Student: Which surface of the target, the ribosomal processing cysteine protease Prp from Bacillota, does this 89-residue minibinder cover?

Target: MTKVRFYQNDQGEILGFQTVGHAGYAQSGEDIVCAGISALVTNALNSIERFTKDDLEIQCDEAKGIIRMKMKGKRSKEAQLLLQSLRLGLESIEEEHGRYIKVSFKEV

Starting binder: MMEELYRRAEEKVKGHEEFAEQLYWLLRLYNRNVENIKELFEQLVEEDPDASEEEMERLFELIIENLAEQFYKAMMSFIEKHREEILAQ

A model of the two together, with the target as the first chain:
């Protein structure tokens, strides 16, 4: 199961997110869901880094399957668009495959 | 004999049907994300009177190209996995 948590302020801006995957789990249905999640997350992060001037802090723990991202400083409208699109995409995966992904939010 | 051959054929067809369903699911996810990005992009342009429509369209195209690349890689990975599973039978 992949767990995704978005961190947001009281105005609804996304400040960051964390994904925690289940390393080494090999069910066929989970493999396709993990591929979809990875494609969406990678697109969002790569697009923010390549196409905006926003500064990101990204931390990975490969042993635990953890990815953490924090917005550092400016939060452009373009980065928010990409992060909101990521959220919507992950929620749509959760609607169909709730056994393999959970999406939650935390106000900070 | 004939029933056994028919059964073996059905098992192979079922394996390919399941693989095709996984690829179709990835395509549907890609298309939904293109729609999400497009809708959010249109809202951004409408809400910001200083936004350059030309620059926003260029940004949209770059983002969609990147999304397509990520989904293409995922699909090719699953195609290769399926080929290996067939060869292992």

Tutor: Its second and third helices cover a mostly helical face, running from the target's Ile32 past Leu40 and Asn43 to Phe51 and Leu81. All structures and binding effects here are computed, not measured. Each design alters the template, the best binder so far. Mutations are always in the binder, and the residues they touch belong to the target.

Student: What comes of phenylalanine 41 to leucine with glutamine 70 to methionine? The phenylalanine touches Leu81, the glutamine Ala39, Thr42 and Asn43.

Tutor: The pair is predicted to be harmless, and a tie leaves the template in place. Both replacements keep those partners, which may explain it.

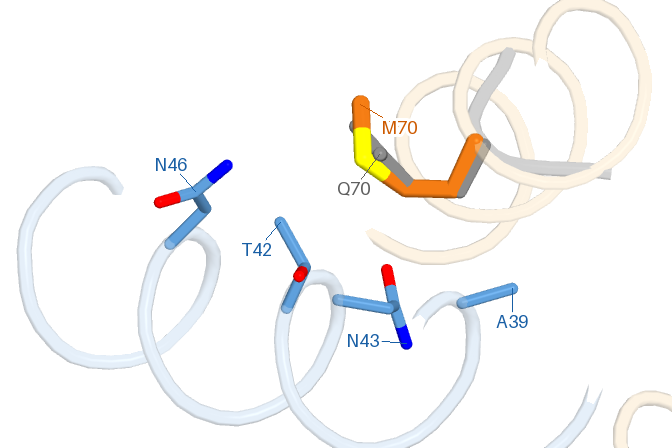
Glutamine 70 to methionine near Ala39, Thr42 and Asn43, with the old side chain gray, the new orange and target residues blue. Throughout, dashed lines are the polar contacts of just the one model drawn; some don't hold up in repeat predictions, and the text doesn't count them.

Student: Aspartate 48 to threonine and phenylalanine 78 to leucine? The aspartate forms a salt bridge with Lys77; the ring meets Asp31, Ile32 and Ala35.

Tutor: The prediction hardly moves. Threonine grazes Lys77 and leucine keeps only Ile32, so neither bridge nor ring seems essential.

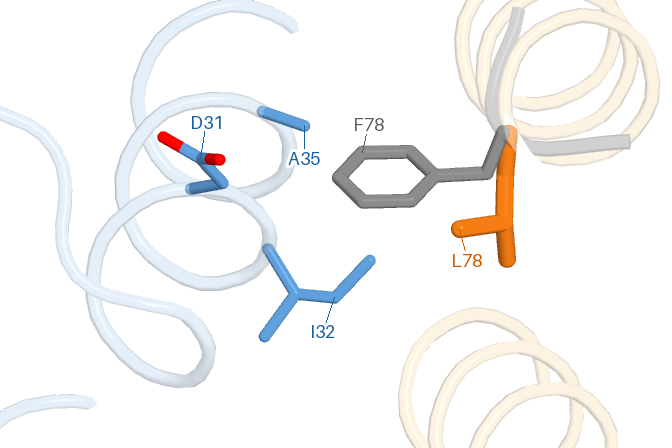
Phenylalanine 78 to leucine beside Asp31, Ile32 and Ala35.

Student: How about leucine 62 to tyrosine, at Phe51, with phenylalanine 71 to asparagine, at Ala39 and Leu40?

Tutor: The modelled interface holds level. Tyrosine adds Arg50 while asparagine nearly loses contact, so the effects may cancel.

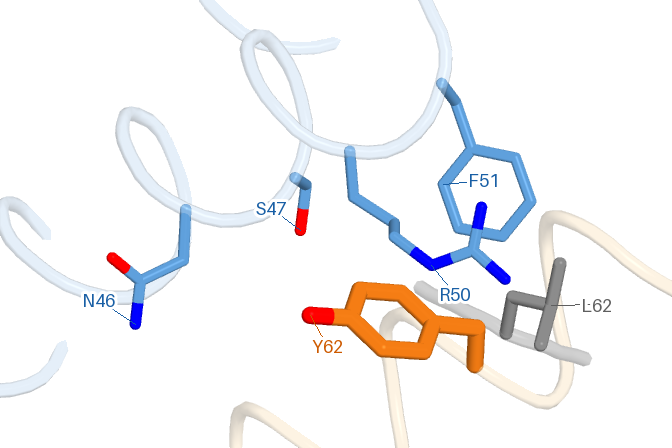
Leucine 62 to tyrosine beside Arg50 and Phe51.

Student: And arginine 32 to lysine with isoleucine 63 to serine? The arginine rests on Ser92, the isoleucine on Phe51 and Leu82.

Tutor: A predicted loss. Both replacements only skim their neighbors. Small, polar serine probably leaves a hydrophobic patch poorly covered, though lysine may contribute.

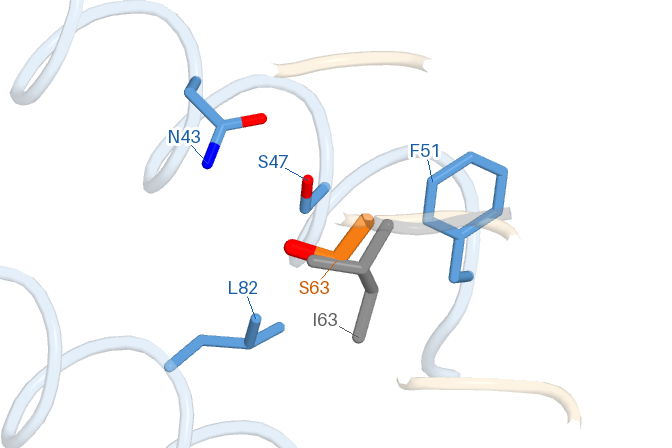
Isoleucine 63 to serine near Phe51 and Leu82.

Student: What about asparagine 33 to threonine, against Leu40, with isoleucine 63 to valine, on that same patch?

Tutor: The modelled interface improves, and this becomes the template. Both keep their partners, and binder Phe19 and Gln22 settle against Ser28. Threonine's methyl group may suit Leu40 better than an amide, but the mutations' effects are not separated.

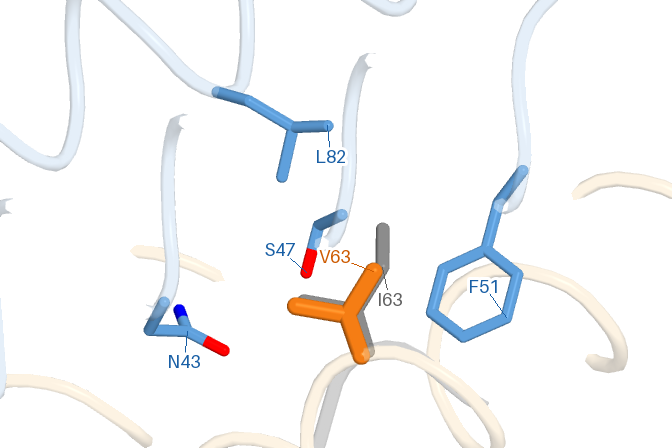
Isoleucine 63 to valine near Phe51 and Leu82.

Student: Phenylalanine 71 to methionine and lysine 81 to alanine? The ring covers Ala39 and Leu40; the lysine touches Tyr25 and pairs with Asp31.

Tutor: No appreciable change is predicted. Methionine retains Ala39, and alanine meets Gly29 and Glu30. This salt bridge also looks dispensable.

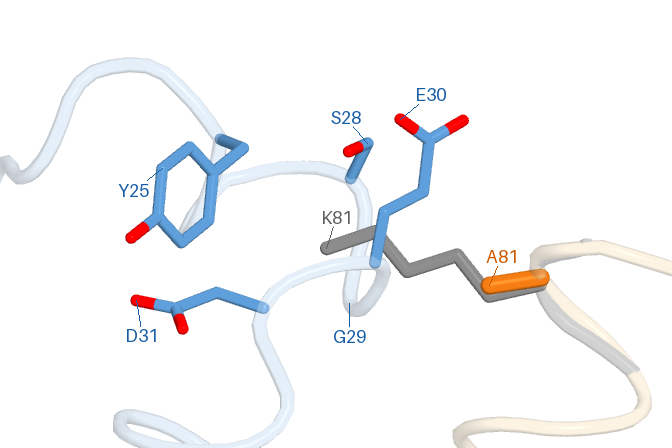
Lysine 81 to alanine near Tyr25, Gly29, Glu30 and Asp31.

Student: Take asparagine 36 to phenylalanine with leucine 67 to tyrosine. The asparagine touches Leu88; the leucine lies against Asn43, hydrogen-bonding to it through its backbone.

Tutor: The predicted loss is large. Phenylalanine adds Gly89 and Ser92, while tyrosine bonds to Ala44's backbone, but the Asn43 bond disappears and binder Gln70 leaves Ala39 and Thr42. One or both rings may crowd the interface.

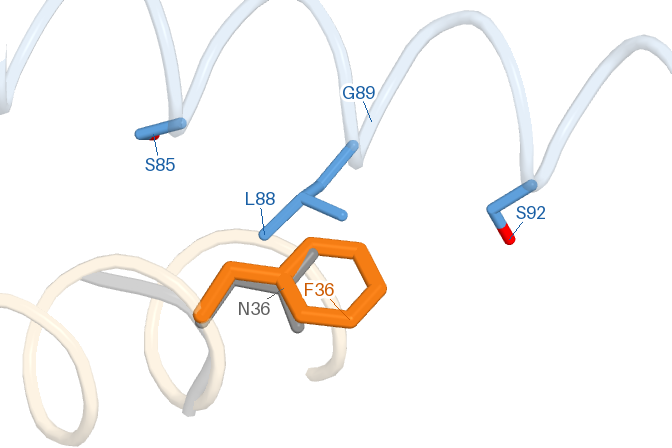
Asparagine 36 to phenylalanine beside Leu88, Gly89 and Ser92.

Student: What if lysine 81 to alanine comes with isoleucine 37 to alanine? The lysine meets Tyr25 and Asp31; the isoleucine just brushes Asn43 and Ser85.

Tutor: That is predicted to be harmless. Binder Ala37 still brushes Ser85 and binder Ala81 has no lasting partner, suggesting neither original contributes much.

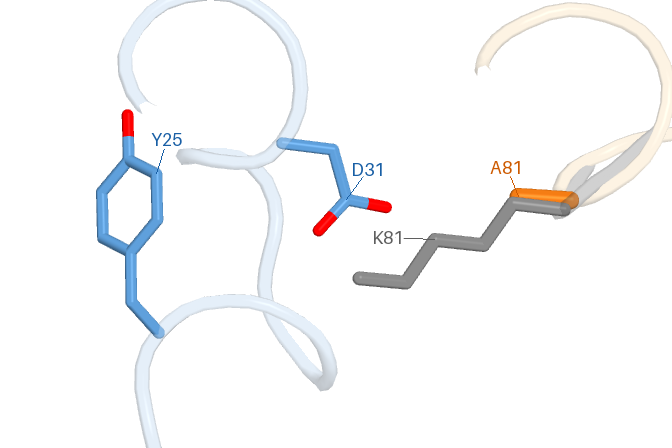
Lysine 81 to alanine near Tyr25 and Asp31.

Student: Aspartate 48 to methionine, at the Lys77 bridge, with glutamine 70 to serine, over Ala39, Thr42 and Asn43?

Tutor: A predicted tie. Methionine leans on Lys77 and serine keeps Ala39 and Asn43; both positions appear tolerant.

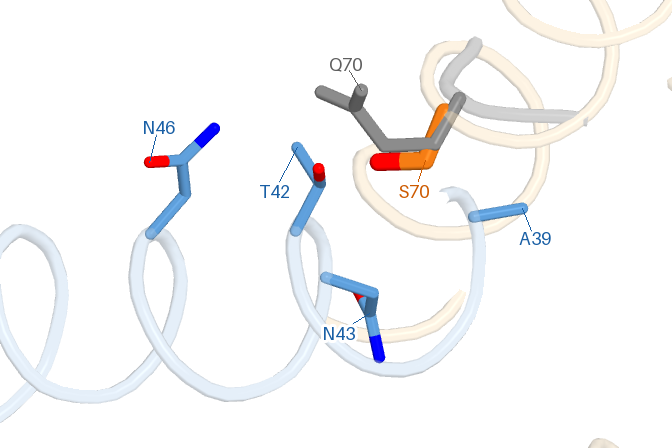
Glutamine 70 to serine beside Ala39, Thr42 and Asn43.

Student: And tryptophan 25 to isoleucine with phenylalanine 41 to tryptophan? Binder Trp25 spans Ile32, Val33, Ile93 and His97 and hydrogen-bonds to Glu96; the phenylalanine touches Leu81.

Tutor: The modelled interface deteriorates. Isoleucine scarcely reaches Ile32 and His97, and the new tryptophan only grazes Leu81. Losing the broad indole and its hydrogen bond is a plausible cause.

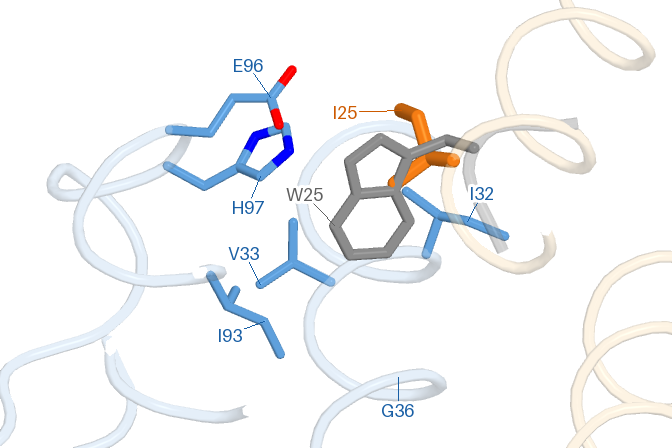
Tryptophan 25 to isoleucine among Ile32, Val33, Ile93, Glu96 and His97.

Student: Glutamine 22 to tyrosine with isoleucine 37 to leucine? The glutamine bonds to Ser28 and touches Ile32; the isoleucine skims Asn43 and Ser85.

Tutor: Together they bring a predicted gain and enter the template. Tyrosine keeps glutamine's contacts and adds Gly29, while leucine sits firmly against Ser85. Both may fill space better.

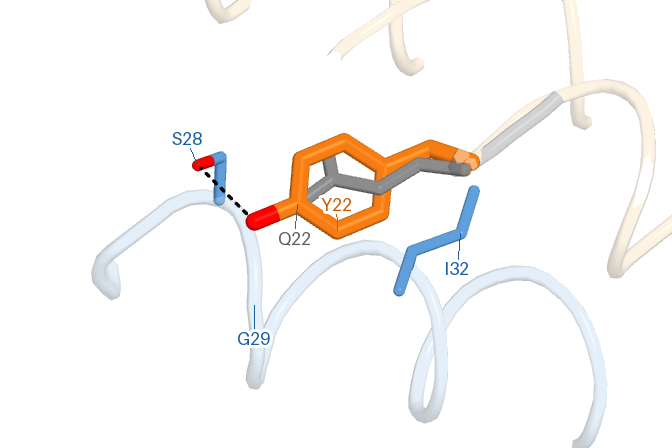
Glutamine 22 to tyrosine beside Ser28, Gly29 and Ile32.

Student: What of arginine 32 to glutamine and lysine 81 to valine? The arginine now hydrogen-bonds to Ser92, and the lysine pairs with Asp31.

Tutor: The prediction stays about level. Both interactions go, though a salt bridge from binder Arg28 to Glu96 may compensate.

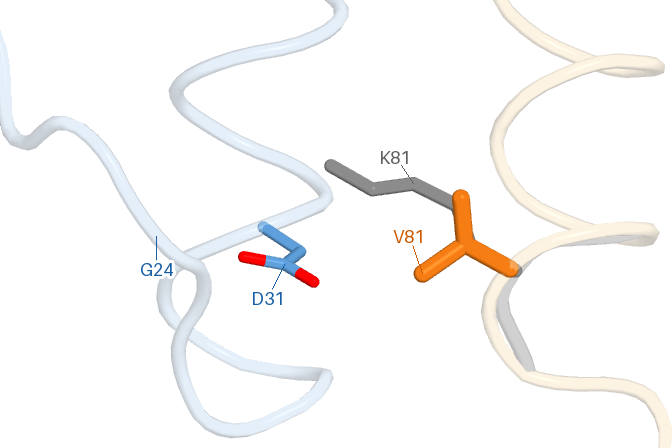
Lysine 81 to valine near Gly24 and Asp31.

Student: Tryptophan 25 to arginine, in its site around Ile32 and Ile93, with phenylalanine 78 to valine, at Ser28, Asp31 and Ile32?

Tutor: This is predicted to be harmful. Arginine keeps only Ile32, and valine hardly reaches Ala35. Neither seems to replace the lost aromatic surface.

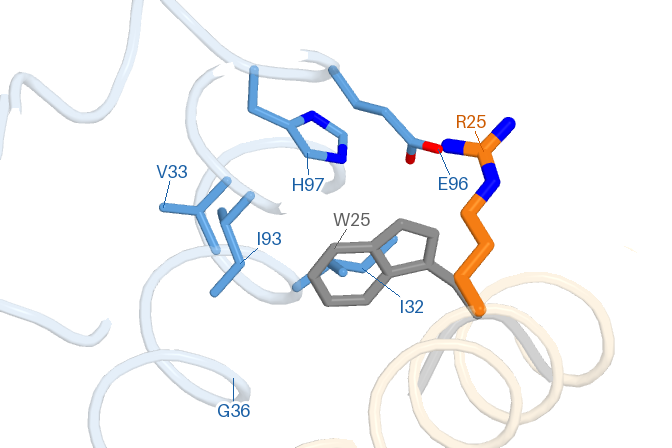
Tryptophan 25 to arginine among Ile32, Ile93, Glu96 and His97.

Student: Arginine 28 to lysine with leucine 37 to tyrosine? The arginine grazes Glu96; the leucine rests on Ser85.

Tutor: Neither gain nor loss is predicted. Lysine has no stable partner. Tyrosine adds Leu81, Leu82 and a bond to Asn43, perhaps offset by hydrogen bonds lost from binder Asn66 and Leu67.

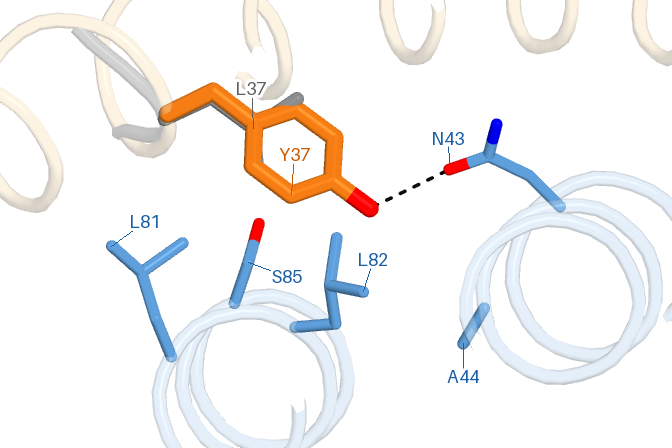
Leucine 37 to tyrosine among Asn43, Leu81, Leu82 and Ser85.

Student: How does leucine 62 to isoleucine, on Phe51, fare with alanine 74 to isoleucine, on Ala35?

Tutor: They give a predicted loss. Both contacts persist and binder Ile74 adds Ala39, but binder Asn66 loses its bond to Asn43. Extra bulk or branching may shift the helix.

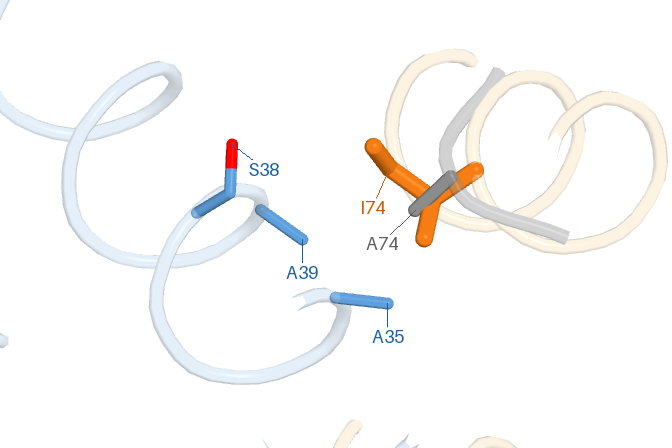
Alanine 74 to isoleucine beside Ala35, Ser38 and Ala39.

Student: Arginine 28 to histidine, at the edge of Glu96, with valine 63 to isoleucine, on Phe51 and Leu82?

Tutor: The modelled interface is about as good. Histidine makes no lasting contact; isoleucine keeps both partners. This hints, without proving it, that binder Thr33 matters more to the earlier gain than the valine.

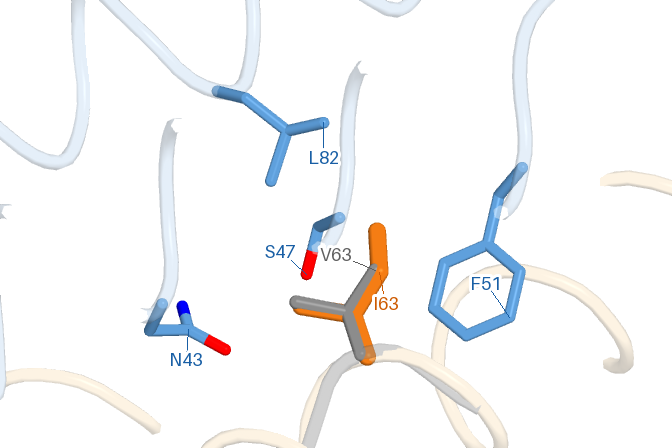
Valine 63 to isoleucine near Phe51 and Leu82.

Student: And arginine 28 to lysine, again by Glu96, with leucine 44 to glutamate, against Lys77 and Leu81?

Tutor: They are predicted to be harmless. Lysine loses touch, while glutamate keeps both partners and forms a salt bridge with Lys77. Competition from water may limit that bridge's worth.

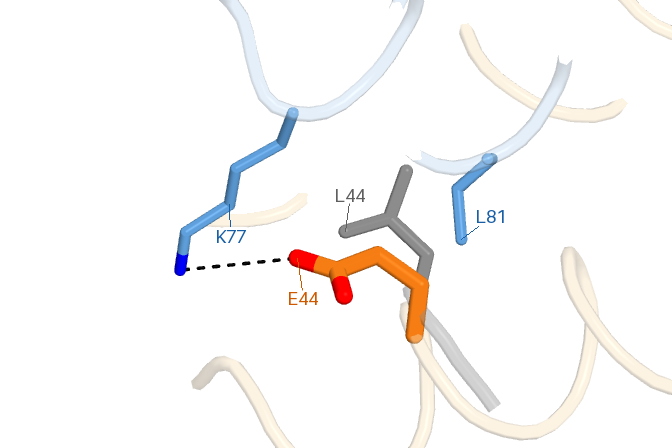
Leucine 44 to glutamate beside Lys77 and Leu81.

Student: Leucine 29 to phenylalanine with leucine 62 to phenylalanine? The former touches Gly36, Leu40 and Ile93, the latter Phe51.

Tutor: Here the modelled interface deteriorates. Binder Phe29 trades Gly36 for Gly89, binder Phe62 adds Ser47 and Arg50, and other second-helix contacts vanish. Since position 62 accepts tyrosine in another design, crowding at 29 seems likelier.

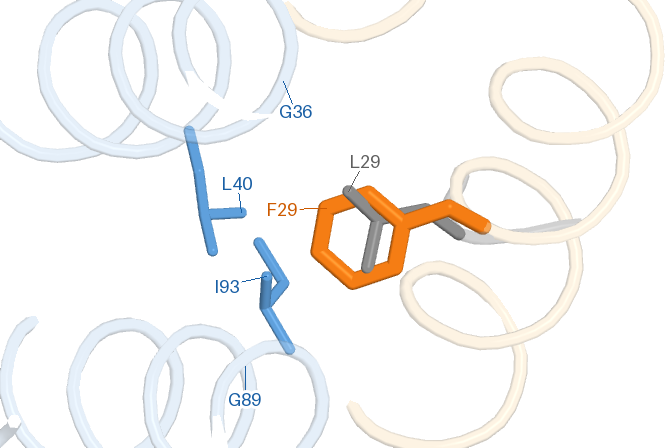
Leucine 29 to phenylalanine among Gly36, Leu40, Gly89 and Ile93.

Student: What about leucine 67 to glutamine, at Asn43, with histidine 82 to arginine? The histidine touches Tyr25 and Ser28 and bonds to Asp31.

Tutor: The pair is predicted to be harmful. Glutamine adds a bond to Asn43; arginine bonds to Ala26, Gln27 and Ser28 and pairs with Asp31. Binder Tyr22 loses its Ser28 bond, but the contacts do not clearly explain the result.

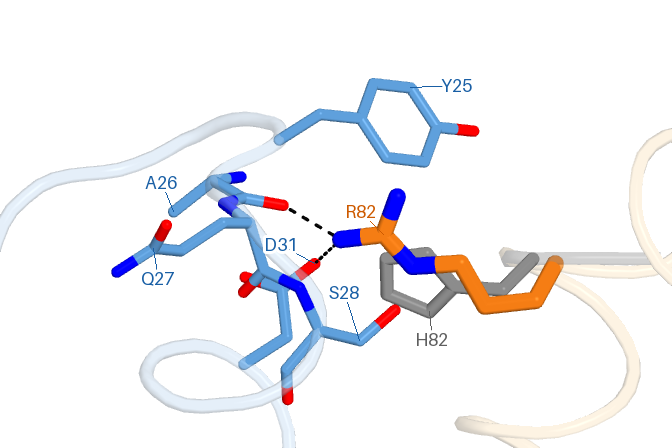
Histidine 82 to arginine near Tyr25, Ala26, Gln27, Ser28 and Asp31.

Student: Which design comes out best?

Tutor: The one carrying glutamine 22 to tyrosine, asparagine 33 to threonine, isoleucine 37 to leucine and isoleucine 63 to valine. It shows a large predicted gain over the start, with a confidently modelled interface.

Final binder: MMEELYRRAEEKVKGHEEFAEYLYWLLRLYNRTVENLKELFEQLVEEDPDASEEEMERLFELVIENLAEQFYKAMMSFIEKHREEILAQ

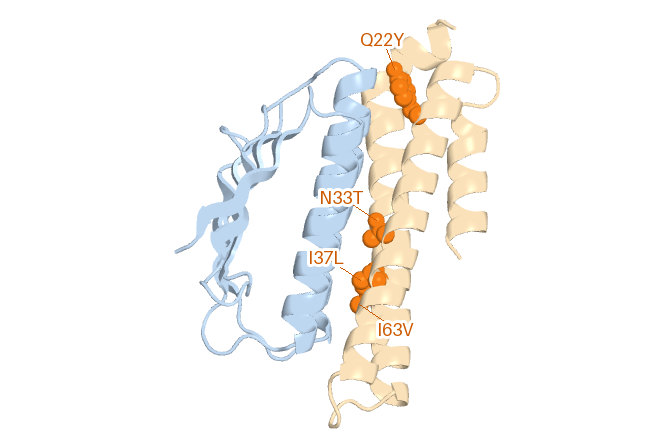
The final complex, with the target pale blue, the binder pale orange and side chains that differ from the start as orange spheres.

Student: So what does this target want from a binder?

Tutor: Paired mutations make individual preferences inferences, but the predictions favor close-fitting hydrophobic side chains around preserved hydrogen bonds to the target's Asn43. On the binder's second helix, that means Trp25's broad ring, Leu29 and the added Tyr22, Thr33 and Leu37. On its third, it means valine or isoleucine at 63, Asn66 and Leu67 against Asn43, and probably a small residue at 74.

Binder positions 28, 48, 70, 71 and 81 look tolerant, and peripheral salt bridges seem to matter little. The predictions argue against replacing the tryptophan, putting serine at 63, forcing rings into 29, 36 or 67, or adding polar contacts at the expense of existing fit.